Side-chain replacements in a nanobody directed at Spo0A

The target is a bacterial protein, the sporulation initiation factor Spo0A C-terminal domain-containing protein, represented by this sequence: MSERTAKDAIKKIAKREGKSESEIRQEMEKAIMIGFLNKGTRNMWDNLFGVGKLPSPEEFITVLSMNVGKKKKWDKKAYF

The starting binder is a nanobody (VHH) with this sequence: QVQLVESGGGLVQPGGSLRLSCVASGFTFSSSSTYQMGWFRQAPGKEREGLSLISSSEGGFTSYSDSVKGRFTISRDNAKNTVYLQMNSLKPEDTAVYYCVANRLVGTKNKVYWGQGTQVTVSS

Predicted starting complex, target first:
Amino acid sequence: MSERTAKDAIKKIAKREGKSESEIRQEMEKAIMIGFLNKGTRNMWDNLFGVGKLPSPEEFITVLSMNVGKKKKWDKKAYF
Amino acid sequence: QVQLVESGGGLVQPGGSLRLSCVASGFTFSSSSTYQMGWFRQAPGKEREGLSLISSSEGGFTSYSDSVKGRFTISRDNAKNTVYLQMNSLKPEDTAVYYCVANRLVGTKNKVYWGQGTQVTVSS
Repeated sequence: MSERTAKDAIKKIAKREGKSESEIRQEMEKAIMIGFLNKGTRNMWDNLFGVGKLPSPEEFITVLSMNVGKKKKWDKKAYF
Repeated sequence: QVQLVESGGGLVQPGGSLRLSCVASGFTFSSSSTYQMGWFRQAPGKEREGLSLISSSEGGFTSYSDSVKGRFTISRDNAKNTVYLQMNSLKPEDTAVYYCVANRLVGTKNKVYWGQGTQVTVSS
């Protein structure tokens, strides 16, 4: 996993939103806390980050960035 | 080195209340290397269930699972390095071992630490 790529993404989002990088990291943390506790997303969460794992904000955005364009019909579906 | 020690469990009647405590040692909850702390539970024969998380950051953002929202309240006391779970309107379905967790930055990666658990039994 590229920490440099995640830092660049956070920096880019911060510039776009007119917020500090710290504010963007805090917003990512809140999203993680809400998403982690949502039963409806449990399986997807465990597949992306590992069973019962809480990611860092950097890991969260890195994984989501890698999967946004590929989060289509088959990326998370089991065949059958 | 890092330890989380839960206390406050026990036997309580339906509709009752309990307050769980989790004392952390080997790190400081308010430290910049701690992302959040929280509570999970596991009933016999069931998978672990996340219940609530509280952020270490200023403001202390909290989140709850739907199963406990409105009945349970997470809070912290930074001076005592302690996180609490106030559990109200307890039901027999809340019977479980309750675990404290801490998600912390260790080196370049995060690690989730678990306590030993405290038993909560809700029964008439």

The site combines a helical stretch of the target, including E29, K30, M33, I34, F36 and L37, with a loop around L54, P55 and S56. The binder meets it with its three variable loops, CDR1 to CDR3, and part of its framework. Residues are numbered sequentially along each chain, without an antibody numbering scheme. All structures and binding outcomes here are computational estimates, and none has been measured.

Trial 1. What does Q36E, in the binder's CDR1, do to predicted affinity?

Prediction: It reduces it sharply. Binder Q36 hydrogen-bonds to target E29 and rests against M33 and L54, whereas the variant has no reliable bound pose. Glutamate probably fits badly because it replaces a hydrogen-bond donor with a negative charge beside an acidic residue. The starting design remains the best design so far.

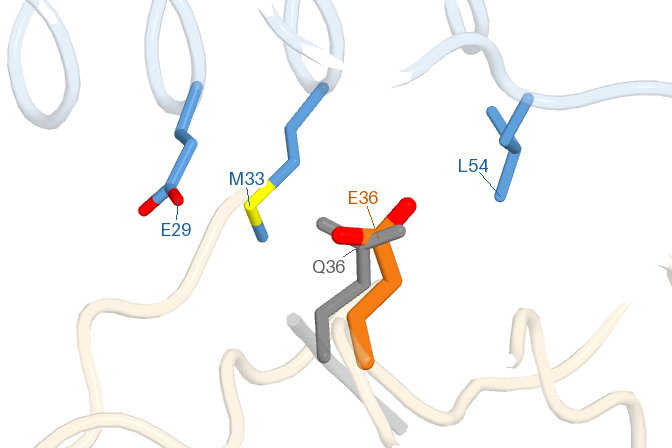
Q36E near target E29, M33 and L54, with the old side chain in gray, the new one in orange and target residues in blue. Here and below, any dashes link polar atoms that lie close in one sampled model; the description keeps to bonds found in a majority of the models.

Trial 2. Where does the CDR3 variant N103L/N110I stand against the best design so far in modelled binding?

Prediction: Far behind. Binder N103 and N110 each hydrogen-bond to the backbone of target L54, and they lie against L54 and P55 respectively. The variant cannot be placed with confidence. Hydrocarbon side chains cannot supply those bonds, a likely cause, though the effects of the two replacements are not separated.

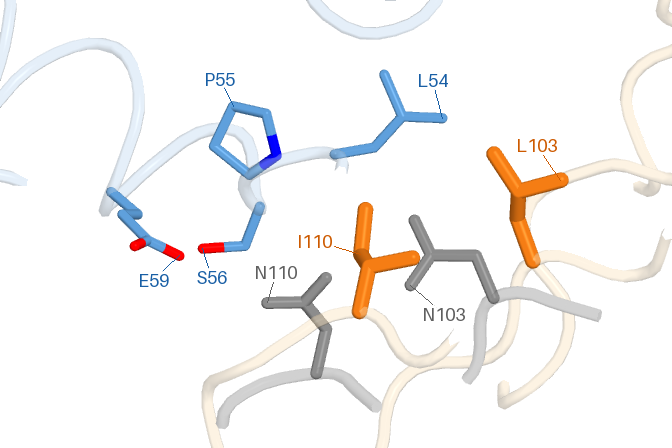
N103L/N110I beside target L54, P55, S56 and E59.

Trial 3. In which direction does computed binding move with F61Y, in CDR2?

Prediction: Steeply downward. Binder F61 lies across K30, M33 and I34 on the target helix, and no dependable pose emerges with tyrosine. The only addition is a hydroxyl, which suggests that this largely nonpolar contact has little tolerance for extra length or polarity at the ring's tip.

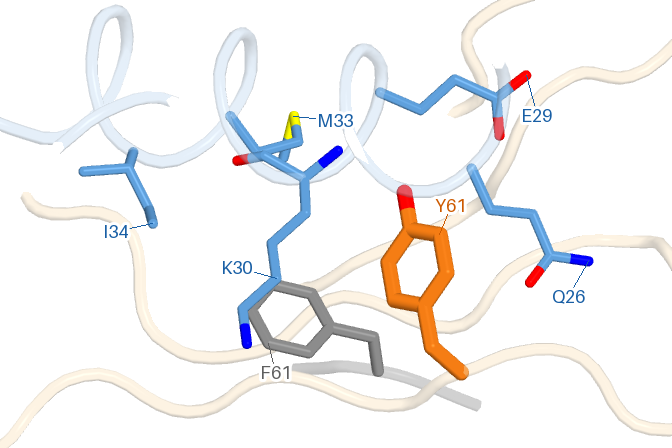
F61Y with target Q26, E29, K30, M33 and I34.

Trial 4. Is any binding benefit expected from S55Y, in CDR2?

Prediction: None, and it is a major liability. The small binder S55 sits against target M33, while the tyrosine variant's placement is uncertain. A bulky ring may simply not fit where the binder approaches the helix so closely.

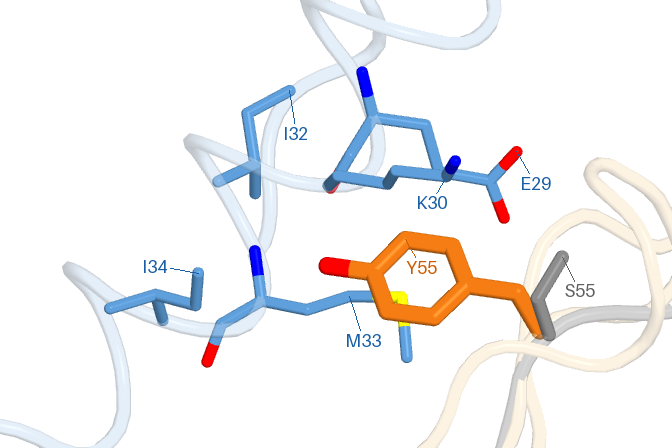
S55Y laid onto the earlier design's pose, with target E29, K30, I32, M33 and I34.

Trial 5. How does N103V/N110F, in CDR3, affect predicted affinity?

Prediction: It lowers it greatly. The binder gives up the amides that bond to the backbone of target L54, and no trustworthy complex results. A second hydrophobic pair, differently shaped, fares like the first, suggesting that the target loop needs a polar partner at one or both positions.

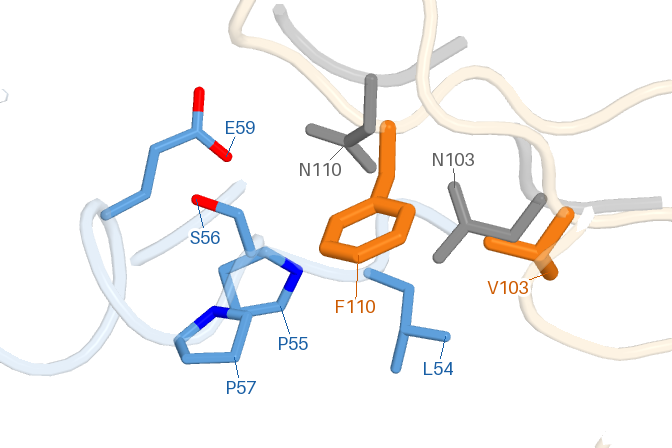
N103V/N110F beside target L54, P55, S56, P57 and E59.

Trial 6. Where does F61L place the binder relative to the best design so far in computed binding?

Prediction: Behind it. Leucine keeps this CDR2 position hydrophobic, but probably covers target K30, M33 and I34 less well than the flat phenyl ring. Its own contacts cannot be read reliably. The penalty is smaller than that of tyrosine.

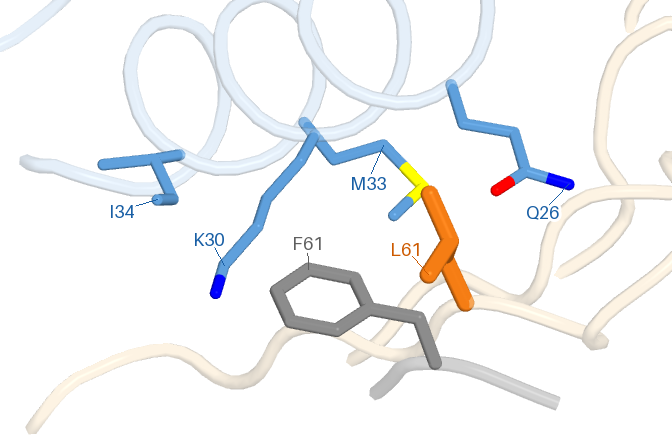
F61L with target Q26, K30, M33 and I34.

Trial 7. Which way does modelled binding shift with Y35S/F61E, in CDR1 and CDR2?

Prediction: Far downward. The binder loses the Y35 ring that touches target S56 and P57 as well as the F61 ring on K30, M33 and I34, and it finds no convincing pose. A charge on that nonpolar helical patch is plausibly costly, but this trial cannot divide the blame.

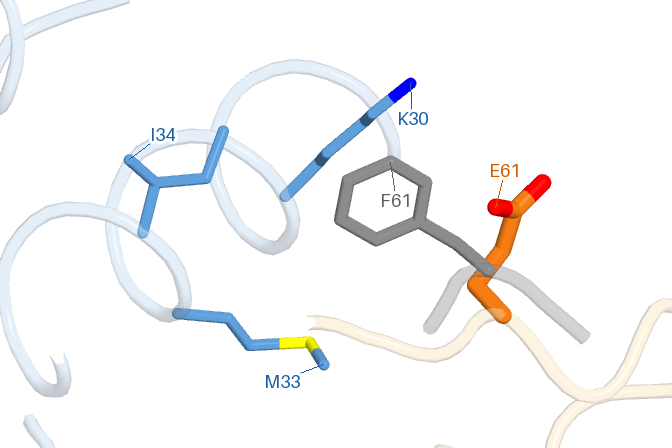
F61E with target K30, M33 and I34.

Trial 8. Does F61I bring any predicted binding benefit?

Prediction: No, it is a liability. The variant's position is too uncertain to show what replaces the ring's contacts with target K30, M33 and I34. As with leucine, hydrophobicity alone seems insufficient, and shape probably matters. The starting design is still the best design so far.

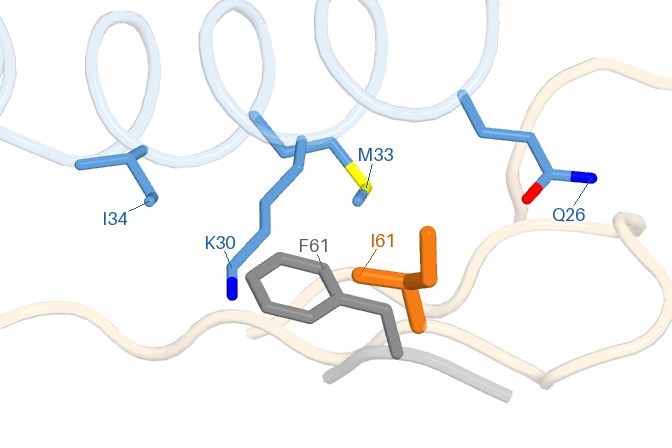
F61I with target Q26, K30, M33 and I34.

Trial 9. What does V112M, in CDR3, do to expected affinity?

Prediction: It raises it. Binder V112 only grazes target L54, whereas methionine packs against it. The longer, flexible side chain probably closes a gap beside this leucine, outweighing the loss of binder Y35's contact with target P57. V112M is carried forward.

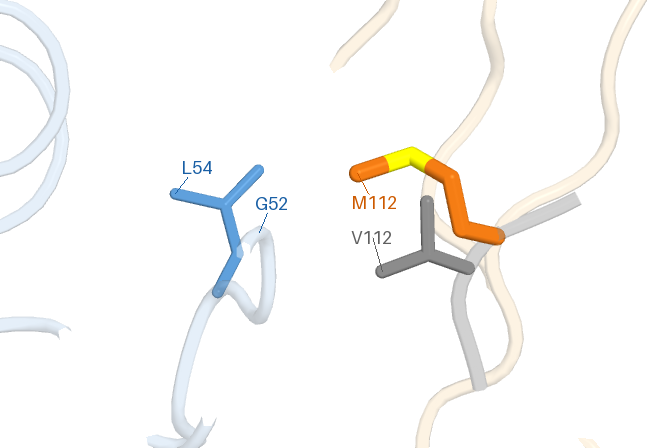
V112M beside target G52 and L54.

Trial 10. How does E58S/N110S compare with the best design so far in predicted binding?

Prediction: It comes out ahead. In CDR3, S110 keeps the hydrogen bond that N110 makes to the backbone of target L54. It adds hydrogen bonds to target K53 and E59, also engaging K53 through its own backbone. Binder position 58, in CDR2, has no lasting target contact before or after.

The contacts point to the small serine fitting closer to the target loop, although removing the charge at position 58 may also contribute. Both replacements are carried forward alongside V112M.

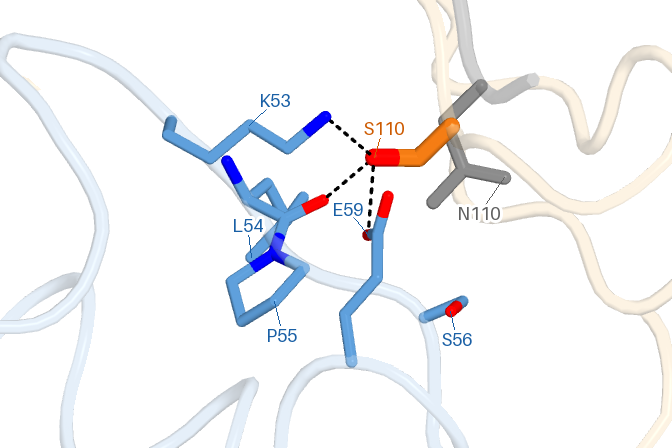
N110S with target K53, L54, P55, S56 and E59.

Trial 11. In which direction does Q36Y/S58Y, in CDR1 and CDR2, take computed binding?

Prediction: Sharply downward. Binder Y36 lies against target M33 and L54 but lacks glutamine's hydrogen bond to E29, and binder S55 loses a bond it has to E29 in the best design so far. New contacts do not compensate: binder Y58 reaches target Q26, binder Y35 bonds to the backbone of target P55, and binder T108 bonds to target E3. Depriving E29 of polar partners may explain the drop, but neither replacement is tested alone.

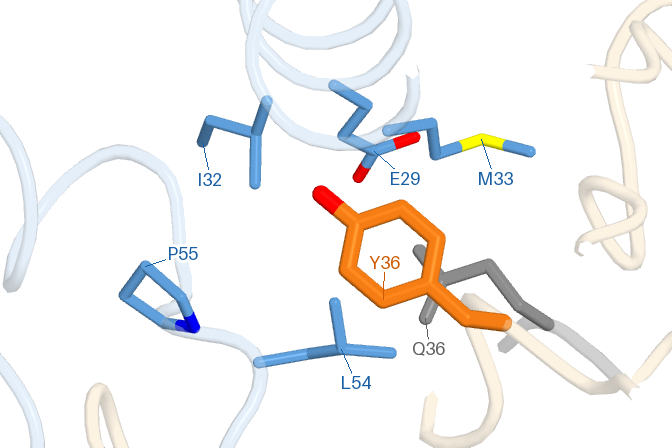
Q36Y with target E29, I32, M33, L54 and P55.

Trial 12. Is there a modelled binding benefit from S110H, in CDR3?

Prediction: No, it does harm. Histidine still hydrogen-bonds to target E59 and the L54 backbone, and it touches S56. However, serine's bonds to target K53 disappear, and binder M112 comes away from target L54. The larger ring probably keeps CDR3 from settling against the loop.

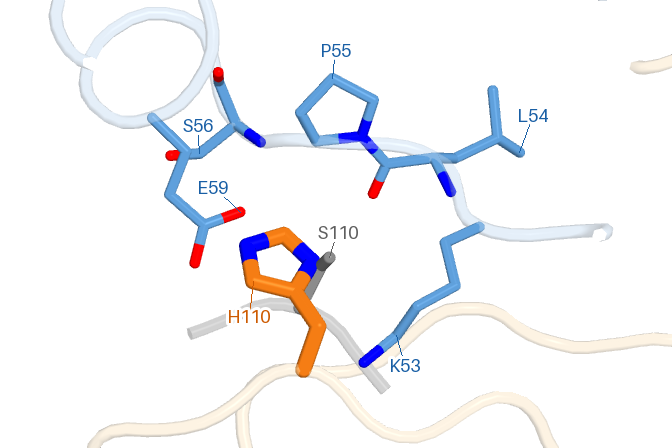
S110H with target K53, L54, P55, S56 and E59.

Trial 13. What happens to predicted affinity with T34R/Q36W, both in CDR1?

Prediction: It falls a long way. Binder T34 has no stable contact, while R34 forms a salt bridge with target E29. Binder W36 presses on target E29, M33 and L54 without glutamine's hydrogen bond. Binder T108 gains a bond to target E3, but binder S55, S63 and S110 lose theirs to target E29, the M33 backbone and E59 respectively. Such scattered losses suggest that the bulky tryptophan shifts the interface, though arginine may share responsibility.

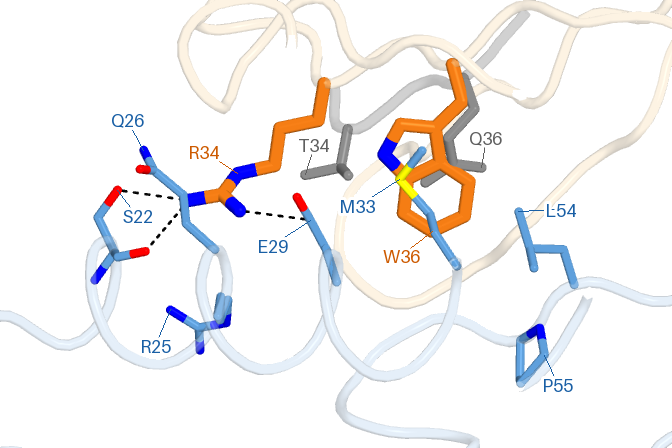
T34R/Q36W with target residues including Q26, E29, M33 and L54.

Trial 14. Where does F61P, in CDR2, stand against the best design so far in expected binding?

Prediction: Far behind. Proline touches target E29 and K30, giving up phenylalanine's contacts with M33 and I34. Binder S55 also leaves target M33, and binder S63 loses its bond to the M33 backbone and its contact with I34. Proline probably both uncovers the hydrophobic patch and distorts the neighboring binder backbone.

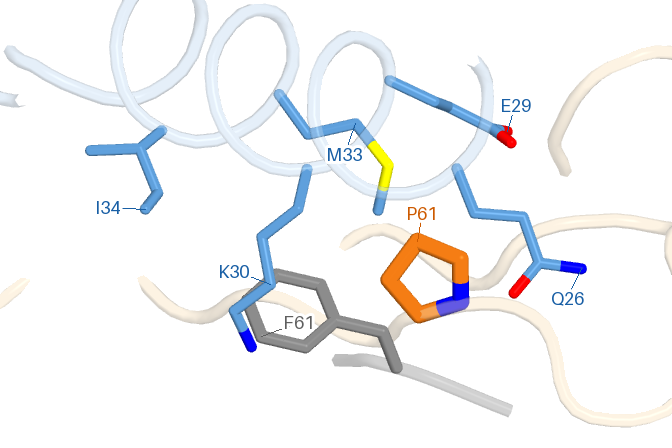
F61P with target Q26, E29, K30, M33 and I34.

Trial 15. Which way does predicted binding go with F61M?

Prediction: Downward. Methionine settles on target Q26, E29 and K30, away from the M33 and I34 that phenylalanine covers. Binder Q36 loses contact with target M33, and binder S63 loses its bond to that residue's backbone. Binder L53 and T108 gain contacts with target F36 and E3 respectively, without making up the difference. A flexible chain seems less able than a rigid ring to stay on the patch.

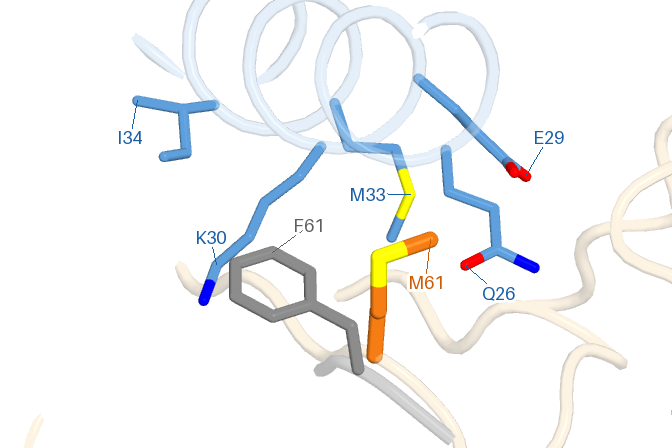
F61M with target Q26, E29, K30, M33 and I34.

Trial 16. Does S57T, in CDR2, offer any computed binding benefit?

Prediction: No clear benefit or harm. Binder S57 has no persistent target contact in the best design so far, and threonine only brushes target Q26 and E29. Binder T108 also picks up a contact with target K7. The added methyl group seems too peripheral to matter, and serine stays.

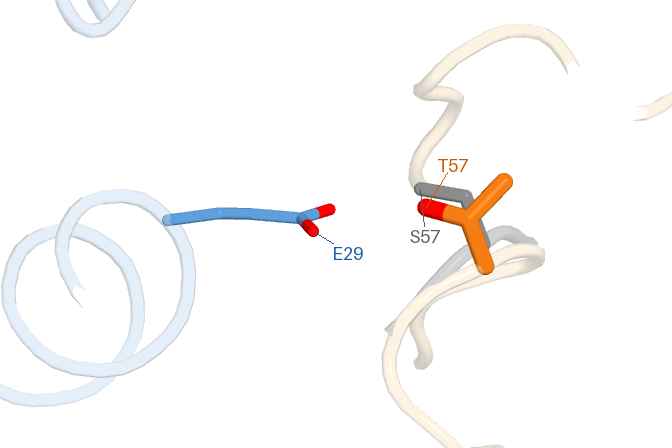
S57T near target E29.

Trial 17. What does T34H, in CDR1, do to modelled affinity?

Prediction: It leaves it about the same. Neither side chain engages the target steadily, which is consistent with the result. Elsewhere, binder L105 meets target S56 and binder T108 bonds to target E3, with no evident advantage. The replacement is not kept.

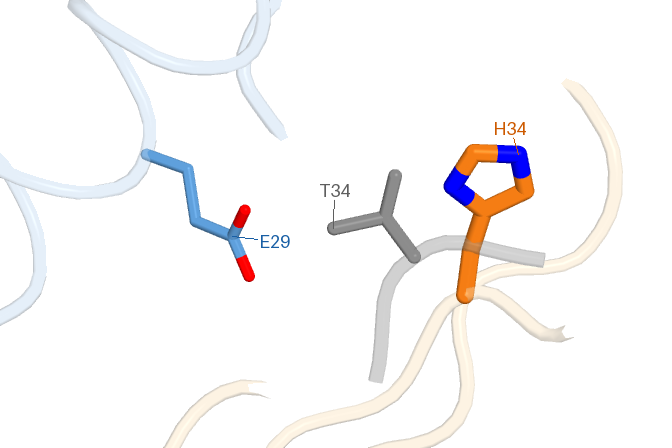
T34H near target E29.

Trial 18. Where does L53F, in the binder's CDR2, stand relative to the best design so far in predicted binding?

Prediction: Behind it. Phenylalanine retains leucine's contacts with target M33, L37 and L54 and adds F36. Binder L105 gains contacts with target E29 and S56, and binder T108 bonds to target E3. Yet binder Q36 and S55 lose their hydrogen bonds to target E29, as does binder S63 to the M33 backbone. The larger ring may push these polar partners out of alignment.

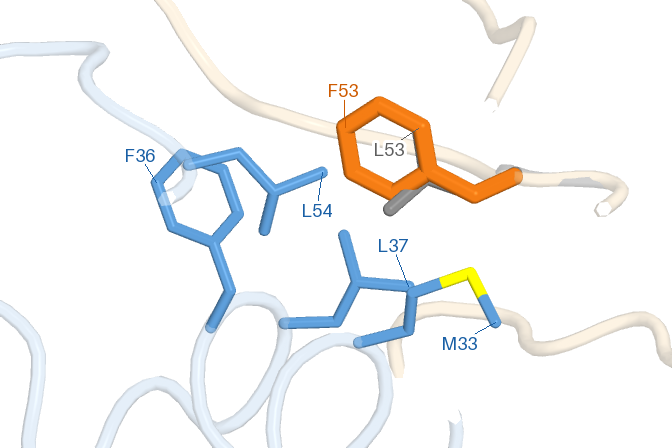
L53F with target M33, F36, L37 and L54.

Trial 19. In which direction does computed binding move with Y35R, in CDR1?

Prediction: Upward. Binder Y35 only skims target E29 in the best design so far, whereas arginine forms a salt bridge with it. Binder Q36 and S55 give up their hydrogen bonds to E29, and binder T108 gains one to target E3. A charged partner appears to serve the glutamate better than the neutral ones it displaces. Y35R is carried forward.

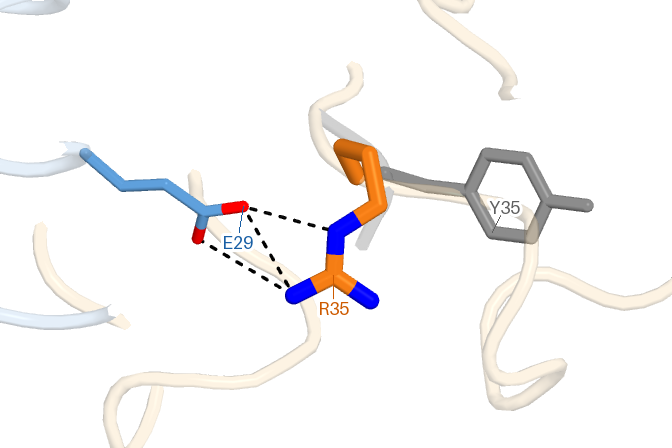
Y35R near target E29.

The best design overall carries Y35R/E58S/N110S/V112M. Its predicted binding is far better than that of the start, and its modelled interface is moderately confident.

Its sequence is: QVQLVESGGGLVQPGGSLRLSCVASGFTFSSSSTRQMGWFRQAPGKEREGLSLISSSSGGFTSYSDSVKGRFTISRDNAKNTVYLQMNSLKPEDTAVYYCVANRLVGTKSKMYWGQGTQVTVSS

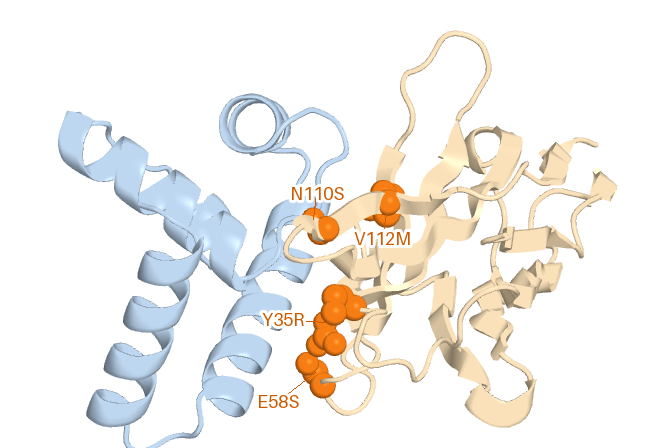
The whole final complex, with the target in pale blue, the binder in pale orange and the side chains that differ from the start as orange spheres.

The predictions favor a binder that covers the target's hydrophobic residues with closely fitted side chains. Binder F61 lies on target K30, M33 and I34 and outperforms every alternative tried. Leucine at binder position 53 suits target M33, L37 and L54 better than phenylalanine, and methionine at 112 reaches target L54 better than valine. In the framework, binder F40 meets target F36, binder S63 bonds to the backbone of target M33, and binder E49 pairs with target K39, although no trial tests these positions.

Around that core, the predictions favor specific polar partners. Binder position 35 does well with arginine facing target E29, with glutamine kept at 36 and a small serine at 55. Binder N103 and S110 hold the backbone of target L54, and S110 also bonds to target K53 and E59. The conservative replacement at binder position 57 and histidine at 34 make little difference.

The predictions argue against an acid at binder position 36, larger rings at 53, 55 or 110, and any loss of the phenyl ring at 61. Combined replacements also caution against aromatics at 36 and hydrophobic pairs at 103 and 110. Added contacts alone are a poor guide, since several variants gain them while disturbing the fit around target E29, M33 or L54 and are expected to bind less well.